Researcher: How does a small helical protein grip a site that mixes oily side chains with charges and loop backbone, covering the first without leaving the polar groups short of partners? The target is the PpiC domain of the chaperone SurA from Alcanivorax borkumensis.

Target sequence: VTQYHVRHVLIKADALTSAEQAQQRAIRLHDEVAAGKRQFKETAAEFSDDPGSARNGGELGWVNKGEMVPEFEQVMLNTPVGELSPVFESQFGWHFLRVDD

Starting minibinder, 92 residues: SAFFRTPEGREARRRILRIARLILRALKRREPKAGGYIFRLMMLAGAYPKSAELVLPLLEELEKHAGDDIDARDSIEAAKAVARRRIAENRQ

This is the structural model for those sequences.
């Protein structure tokens, strides 16, 4: 059974950051990582709003198919190993992910 | 809940319990990956009908094993808030 080693960055709105500003920030960070201007793990550590994974490079562990919510899983399954996903939304905010080998 | 007797509900329960066991093992071993597993459990609390009702007591038990791991404790607190809100919404 194939497992996916997943890291993510989460950007949330808060009292100082609107939902639109959070989206724009996620897109900017995504584009900087895609361009090689930032490393994924450092971006997670500095900017991710997921306290559980941020300081561990966005690590979510090894994921079996069917273990994530549909919108997250769809992106995960459609992102080739080693590549950066597009920015996508969940009930928690704005994400991008990478599937490590 | 009757949901947990359906095929979907039985699968949801298996997934929730599996990740809860991974969290427990990681917390007892002081492994940094516990927080990522806690985020995944939080997602499952929102993913299925009645999942939050199962997830909340699991988080309360897991919290006892977090010790002074601030990232794990913050993650558990956030997940409990999500689960509590979901339970309140389902009862309305």
């Amino acid at each position: 059974v194939t497992q996916y080693h997943v890291r993510h960055v989460l950007i949330k709105a808060d009292a100082l950051t609107s939902a639109e500003q959070a989206q724009q920030r996620a897109i900017r960070l995504h584009d900087e990582v895609a361009a090689g201007k930032r490393q994924f793990k450092e971006t997670a550590a500095e900017f991710s709003d997921d306290p559980g994974s941020a300081r561990n490079g966005g690590e979510l562990g090894w994921v079996n198919k069917g273990e994530m919510v549909p919108e997250f899983e769809q992106v995960m399954l459609n992102t080739p190993v080693g590549e950066l996903s597009p920015v996508f939304e969940s009930q928690f905010g704005w994400h991008f992910l990478r599937v490590d080998d | 809940s009757a949901f947990f007797r359906t095929p979907e509900g039985r699968e949801a329960r298996r997934r929730i319990l599996r990740i809860a066991r991974l969290i427990l093992r990681a917390l007892k071993r002081r492994e940094p990956k516990a927080g990522g597993y806690i985020f995944r459990l939080m997602m499952l609390a929102g993913a299925y009908p009645k999942s939050a009702e199962l997830v909340l007591p699991l988080l309360e038990e897991l919290e006892k094993h977090a010790g002074d791991d601030i990232d794990a404790r913050d993650s558990i607190e956030a997940a409990k808030a999500v689960a509590r809100r979901r339970i309140a919404e389902n009862r309305q």

Modeller: We can compare each mutant of the binder with the working design, meaning the best one so far. All the structures and outcomes here are computed, so they are plausible predictions that no measurement has confirmed.

Researcher: Take R40E, in helix 2. The arginine hydrogen-bonds to the backbone of target L60 and W62, lies against L60, V63 and M68, and forms a salt bridge with E67.

Modeller: The mutant is predicted to bind far worse, and it has no reliable placement on the target. Glutamate cannot donate those hydrogen bonds and would bring a negative charge near target E67, which probably explains the loss. R40 stays.

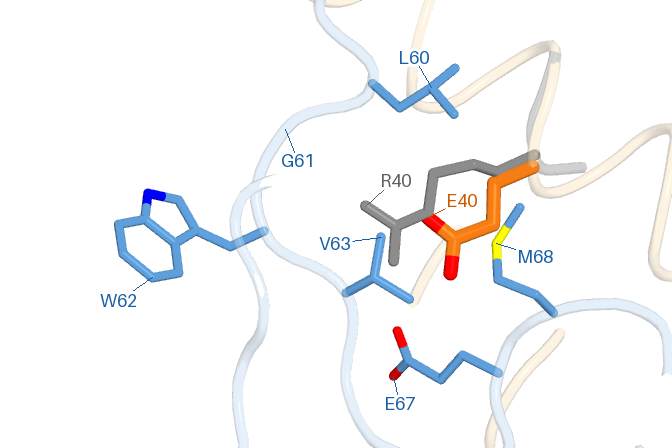
R40E beside target L60, W62, V63, E67 and M68, with the old side chain gray, the new one orange and target residues blue. Each close-up shows one of several predicted models, with close polar atoms joined by dashes; a bond that most other predictions lack is treated as absent in the text.

Researcher: What about K33N? That lysine, also in helix 2, only grazes target N56.

Modeller: Predicted binding is about the same, so the working design stands. Asparagine brushes target N56 and E59, apparently exchanging one marginal contact for another.

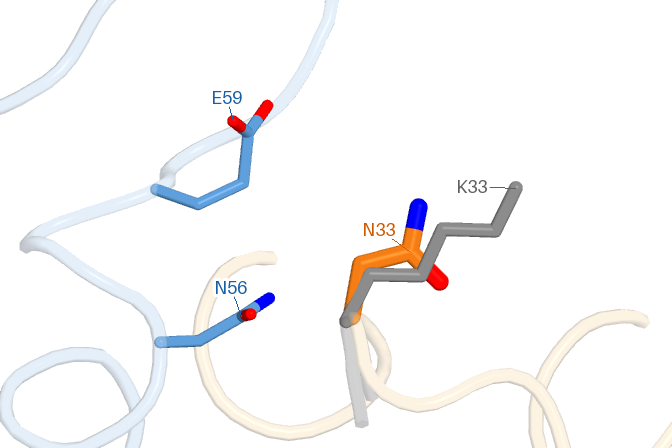
K33N near target N56 and E59.

Researcher: And K33T, replacing the same lysine beside target N56?

Modeller: This one is predicted to bind better and becomes the working design. Threonine makes the same faint contacts with target N56 and E59 as asparagine does, so the contacts do not explain its advantage.

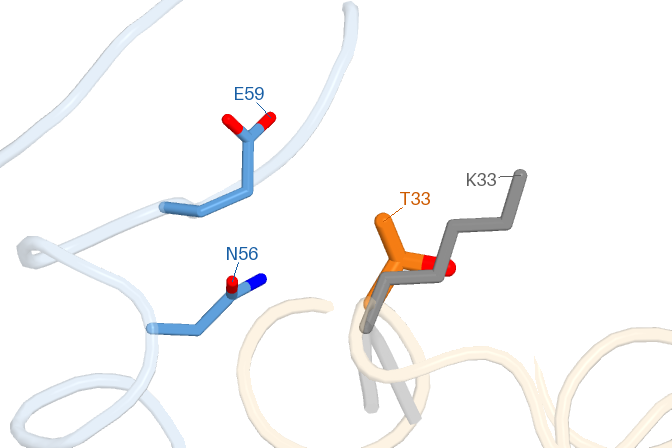
K33T near target N56 and E59.

Researcher: Further along helix 2, A47 rests on target V69. What does A47K do?

Modeller: It is predicted to bind about as well, and alanine is kept. Lysine gives up target V69 and hydrogen-bonds to the backbone of G66 and M68, while binder L44 meets target E67. Those gains may only offset the lost packing and the cost of ordering a flexible side chain.

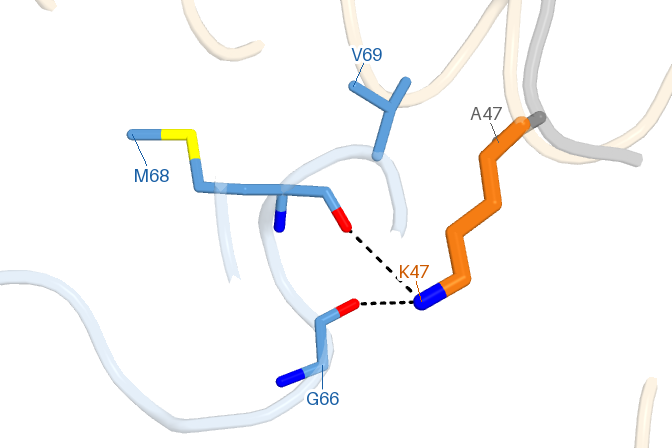
A47K with target G66, M68 and V69.

Researcher: In helix 4, S75 hydrogen-bonds to the backbone of target G52. How does S75Q fare?

Modeller: The glutamine mutant is predicted to bind worse and is set aside. It lies against target P51 and G52 without the hydrogen bond. Binder P32 also loses its packing against target N56, and binder D74 against target P51, suggesting that the longer side chain nudges this loop away.

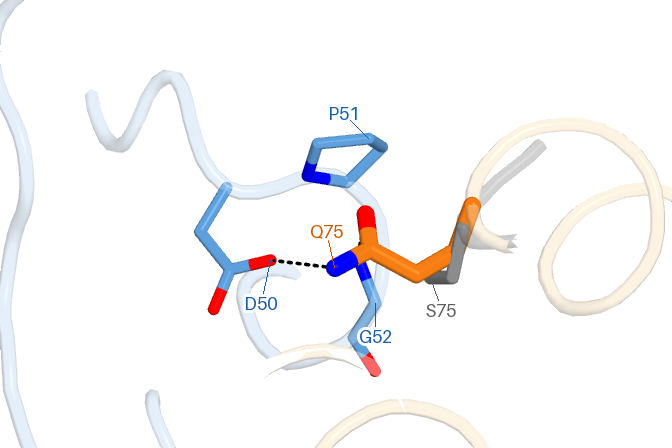
S75Q beside target D50, P51 and G52.

Researcher: G35E adds a charged side chain in helix 2, where glycine just brushes target G52. What follows?

Modeller: Predicted binding is far worse, with no dependable bound arrangement, so G35 stays. The helix may pass too close to the target loop to admit glutamate, though this mutant alone cannot separate size from charge.

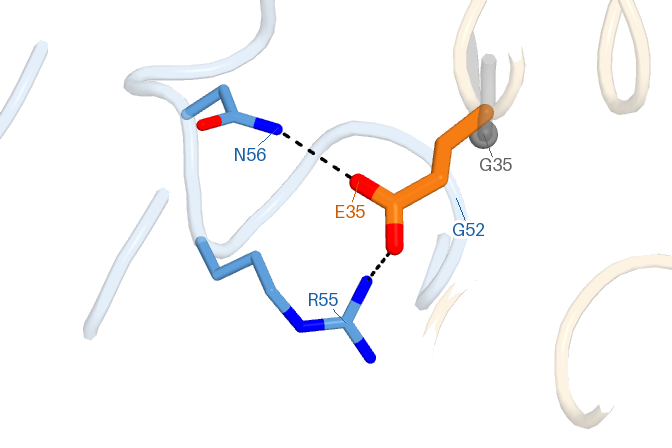
G35E with target G52, R55 and N56.

Researcher: Consider P32L/T33Y/A47I. P32, in a binder loop, touches target N56 and hydrogen-bonds to it through its own backbone. T33 skims target N56 and E59, and A47 sits on target V69.

Modeller: The combination is predicted to bind worse and is not kept. Leucine contacts target N56 without the hydrogen bond, tyrosine hardly reaches N56, and isoleucine covers M68 and V69. Binder R15, Y37 and D71 gain contacts with target K65, G61 and R55, respectively. Extra contacts evidently need not help, and no single mutation can be blamed.

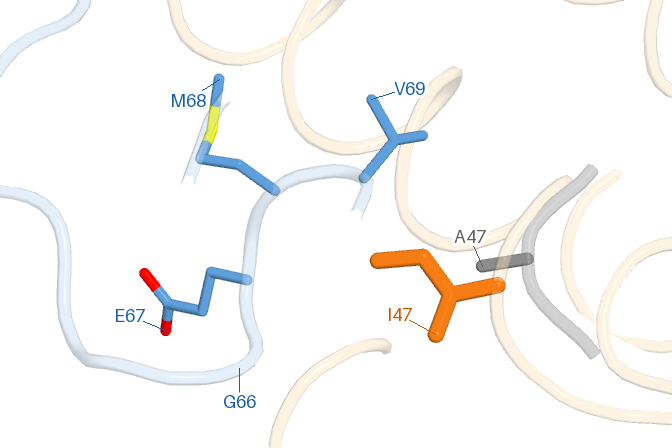
A47I with target G66, E67, M68 and V69.

Researcher: G36, in helix 2, lightly touches target G52, S53, E59 and L60. What happens with G36K?

Modeller: It is predicted to bind far worse, so glycine remains. Lysine meets target L60, its backbone hydrogen-bonds to that of G52, and binder R15 and L44 gain contacts. However, binder R18 loses its salt bridge to target E67, and binder R40 comes off target L60. Making room for the side chain probably shifts the binder in its seat.

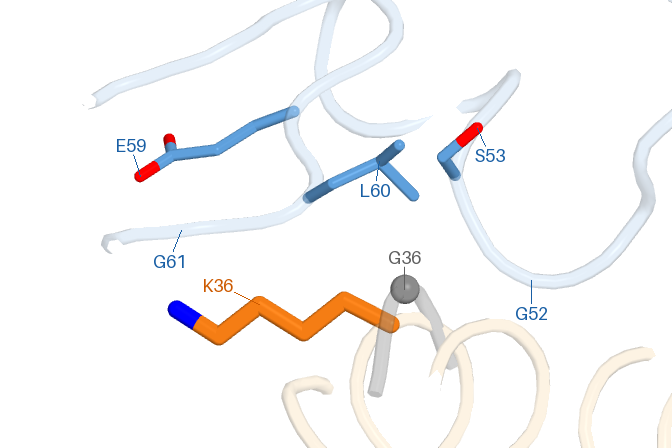
G36K among target G52, S53, E59 and L60.

Researcher: G35H/G36V/R40F replaces both glycines facing the loop around target G52, plus the arginine that engages target L60, W62, E67 and M68. What is the result?

Modeller: That mutant is predicted to bind far worse and is dropped, with no trustworthy complex to inspect. Crowding at the glycines and loss of the arginine's polar bonds could both contribute, but their shares cannot be separated.

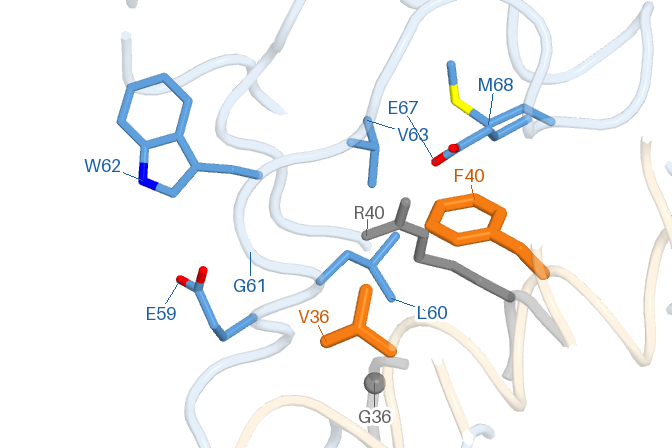
R40F and G36V with target E59, L60, W62, E67 and M68.

Researcher: S75G removes the hydroxyl that bonds to the backbone of target G52. How does that compare?

Modeller: It is predicted to bind better, and S75G joins K33T in the working design. Glycine only skims target P51 and G52. Binder D71 gains packing against target R55 and binder D74 forms a salt bridge with it, although binder P32 loses packing against target N56. Taken with the glutamine result, this suggests that a smaller residue lets helix 4 settle against the loop.

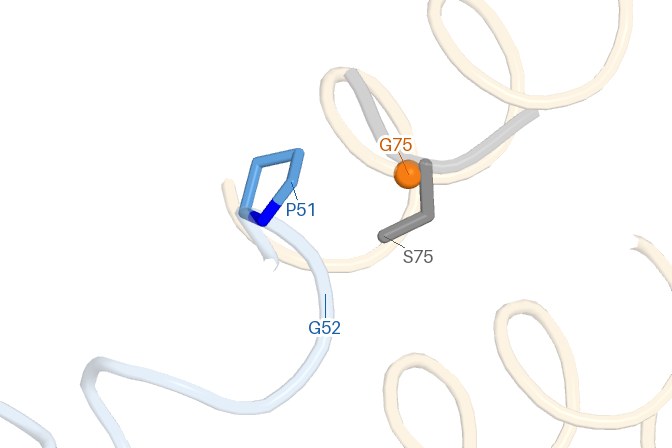
S75G beside target P51 and G52.

Researcher: What of G36K/M42W/D71I? G36 grazes target G52, S53, E59 and L60, M42 in helix 2 leans on target F92, and D71 in helix 4 lies against target R55 in a salt bridge.

Modeller: Together they are predicted to make binding far worse, and the binder cannot be placed with confidence. None is kept. G36K is very damaging alone in an earlier working design, so it may suffice here; the effects of the other two are unknown.

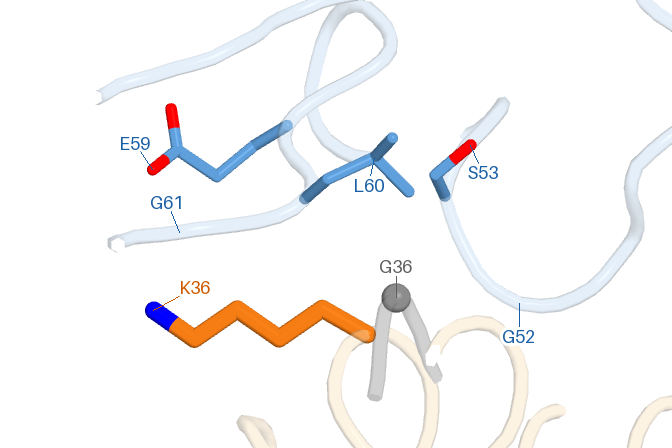
G36K with target G52, S53, E59, L60 and G61.

Researcher: Over in helix 1, R15 hydrogen-bonds to the backbone of target G66. Does R15H change anything?

Modeller: Predicted binding is essentially unchanged, and the working design stays. Histidine keeps that bond and rests against target G66 and E67, while binder Y37 meets target G61 and binder A47 meets target V69. The position does not seem to require arginine's length or charge.

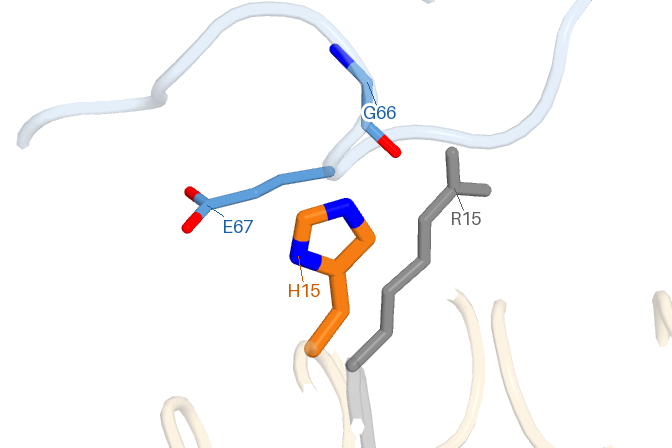
R15H beside target G66 and E67.

Researcher: G36I puts a branched hydrophobic group where glycine skims target G52, S53, E59 and L60. How does it do?

Modeller: Isoleucine is predicted to make the design bind far worse and is rejected. It contacts target E59 and L60 and makes a backbone hydrogen bond with G52. Despite gains elsewhere, binder P32 loses its bond to target N56, binder F39 leaves target H95, and binder R40 loses packing against target L60. Since lysine behaves similarly, bulk is the likely problem.

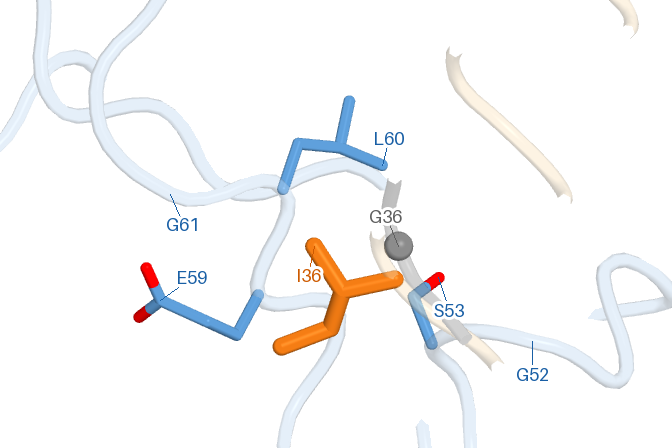
G36I among target G52, S53, E59 and L60.

Researcher: F39, in helix 2, nestles among target H8, D50, L60, F92 and H95. What does the added hydroxyl of F39Y do?

Modeller: The mutant is predicted to bind far worse, so phenylalanine stays. Tyrosine retains target H8, D50 and L60 but loses F92 and H95. New contacts from binder A47 to target V69 and binder R86 to target Q91 do not compensate. The pocket probably cannot accommodate the hydroxyl without displacing the ring.

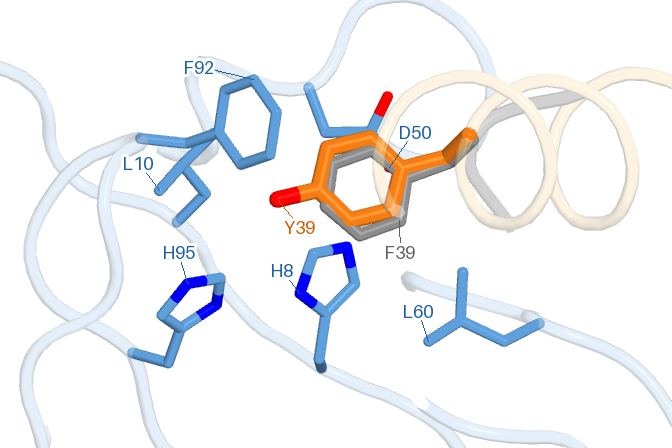
F39Y among target H8, L10, D50, L60, F92 and H95.

Researcher: And G35M, where the glycine makes only glancing contact with target G52 and S53?

Modeller: It is predicted to bind far worse, has no convincing docked position and is not kept. Methionine is flexible and uncharged, so its resemblance to glutamate here points to a lack of room.

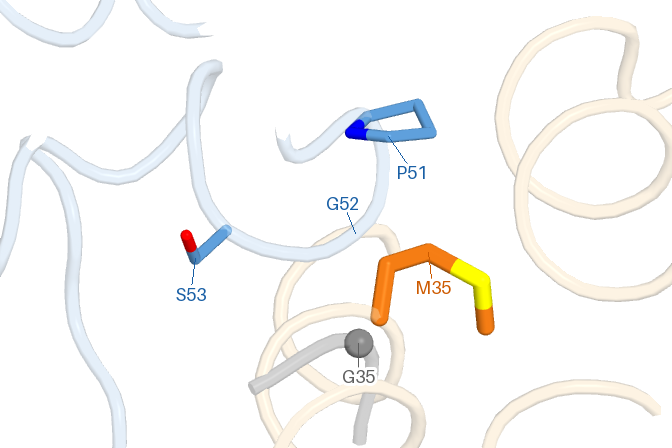
G35M near target P51, G52 and S53.

Researcher: G35S changes that same glycine next to target G52 and S53. What does serine do?

Modeller: Even this mutant is predicted to bind far worse, and G35 remains. Serine touches target G52 and hydrogen-bonds to its backbone, so the contacts alone do not explain the loss. All three single substitutions fit the idea that a side chain here obstructs the helix's close approach.

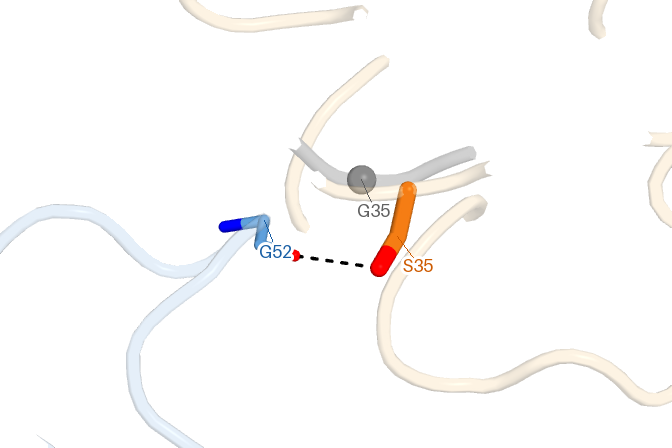
G35S beside target G52.

Researcher: How about R15L/D71S/R86K? R15 bonds to the backbone of target G66, D71 lies against target R55 and pairs with its charge, and R86 in helix 4 has no lasting target contact.

Modeller: This mutant is predicted to bind better, and all three mutations enter the working design. Leucine rests on target E67, serine on G52, and lysine just reaches Q91. Binder P32 and A47 regain packing against target N56 and V69, respectively. A closer overall fit may outweigh the lost polar bonds, but no one mutation can take the credit.

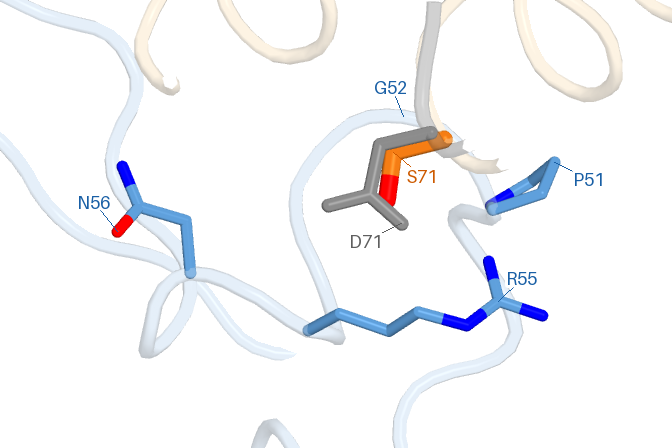
D71S with target P51, G52, R55 and N56.

Researcher: F39 now contacts target H8, L10, D50, L60 and H95. What happens with F39I?

Modeller: It is predicted to bind worse, so F39 is retained. Isoleucine reaches only target D50. Binder I19, G36 and A78 gain contacts, while binder P32, R40 and A47 lose some. Hydrophobicity alone seems insufficient, as a short, branched side chain probably cannot fill the space that a flat ring does.

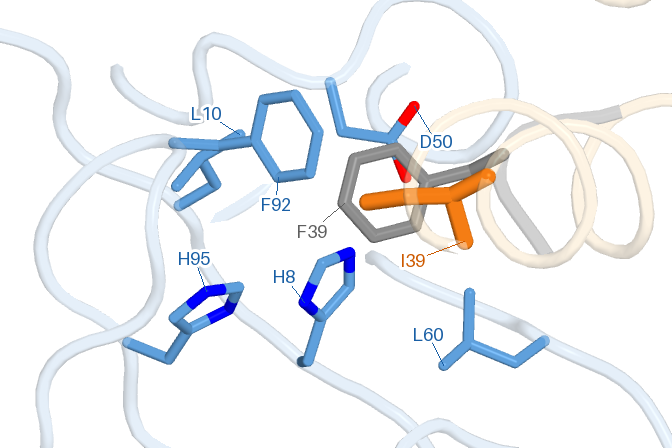
F39I among target H8, L10, D50, L60, F92 and H95.

Researcher: Consider T33E/M42V/D74W. T33 brushes target N56 and E59, M42 lies on target F92, and D74 in helix 4 touches target P51 and forms a salt bridge with R55.

Modeller: Predicted binding is worse, and the set is dropped. Glutamate lies against target E59, valine keeps F92, and tryptophan only grazes P51 and R55. Binder G36, F39 and I70 gain contacts, while binder P32 loses packing. Like charges meeting at target E59 and the missing salt bridge are plausible costs, though neither is isolated.

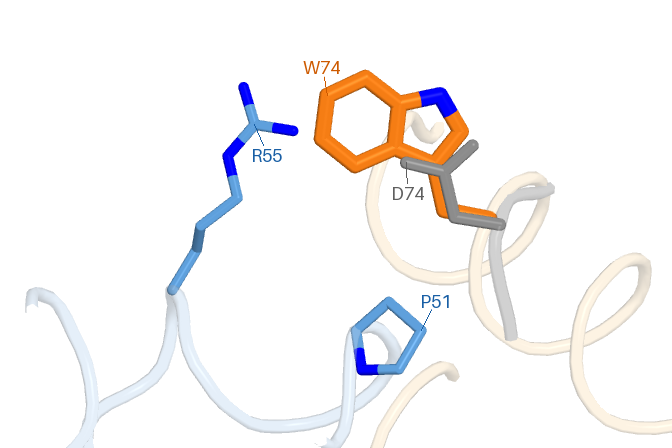
D74W beside target P51 and R55.

Researcher: Which design is best overall?

Modeller: The one carrying R15L/K33T/D71S/S75G/R86K. It is predicted to bind far better than the start, and its interface is modelled with confidence.

Its sequence is: SAFFRTPEGREARRLILRIARLILRALKRREPTAGGYIFRLMMLAGAYPKSAELVLPLLEELEKHAGDDISARDGIEAAKAVARRKIAENRQ

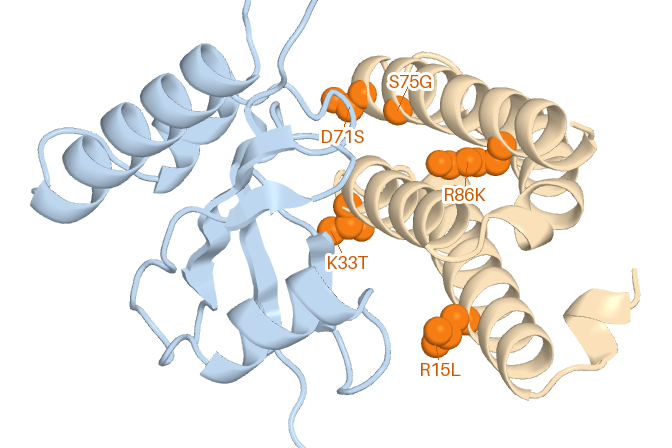
The whole final complex, with the target pale blue, the binder pale orange and side chains that differ from the start as orange spheres.

Researcher: What does this target want from a binder, then?

Modeller: The predictions favor an interface built on helix 2. It has phenylalanine at 39, among target H8, L10, D50, L60 and H95, and arginine at 40, bonding to the backbone of target L60 and W62 and pairing with E67. Glycines at binder 35 and 36 appear to let the helix lie close. Binder M42 covers target F92, and binder M43 covers target M68, V69, F72 and F92, although neither is varied alone.

Around that core, they favor threonine at binder 33 and glycine at 75, with salt bridges from binder R18 to target E67 and from binder D74 to target R55. Binder positions 15 and 47 are more tolerant. They disfavor side chains at 35 or 36, charge reversal at 40, tyrosine or isoleucine at 39, and a long residue at 75, even when the replacement makes new contacts of its own.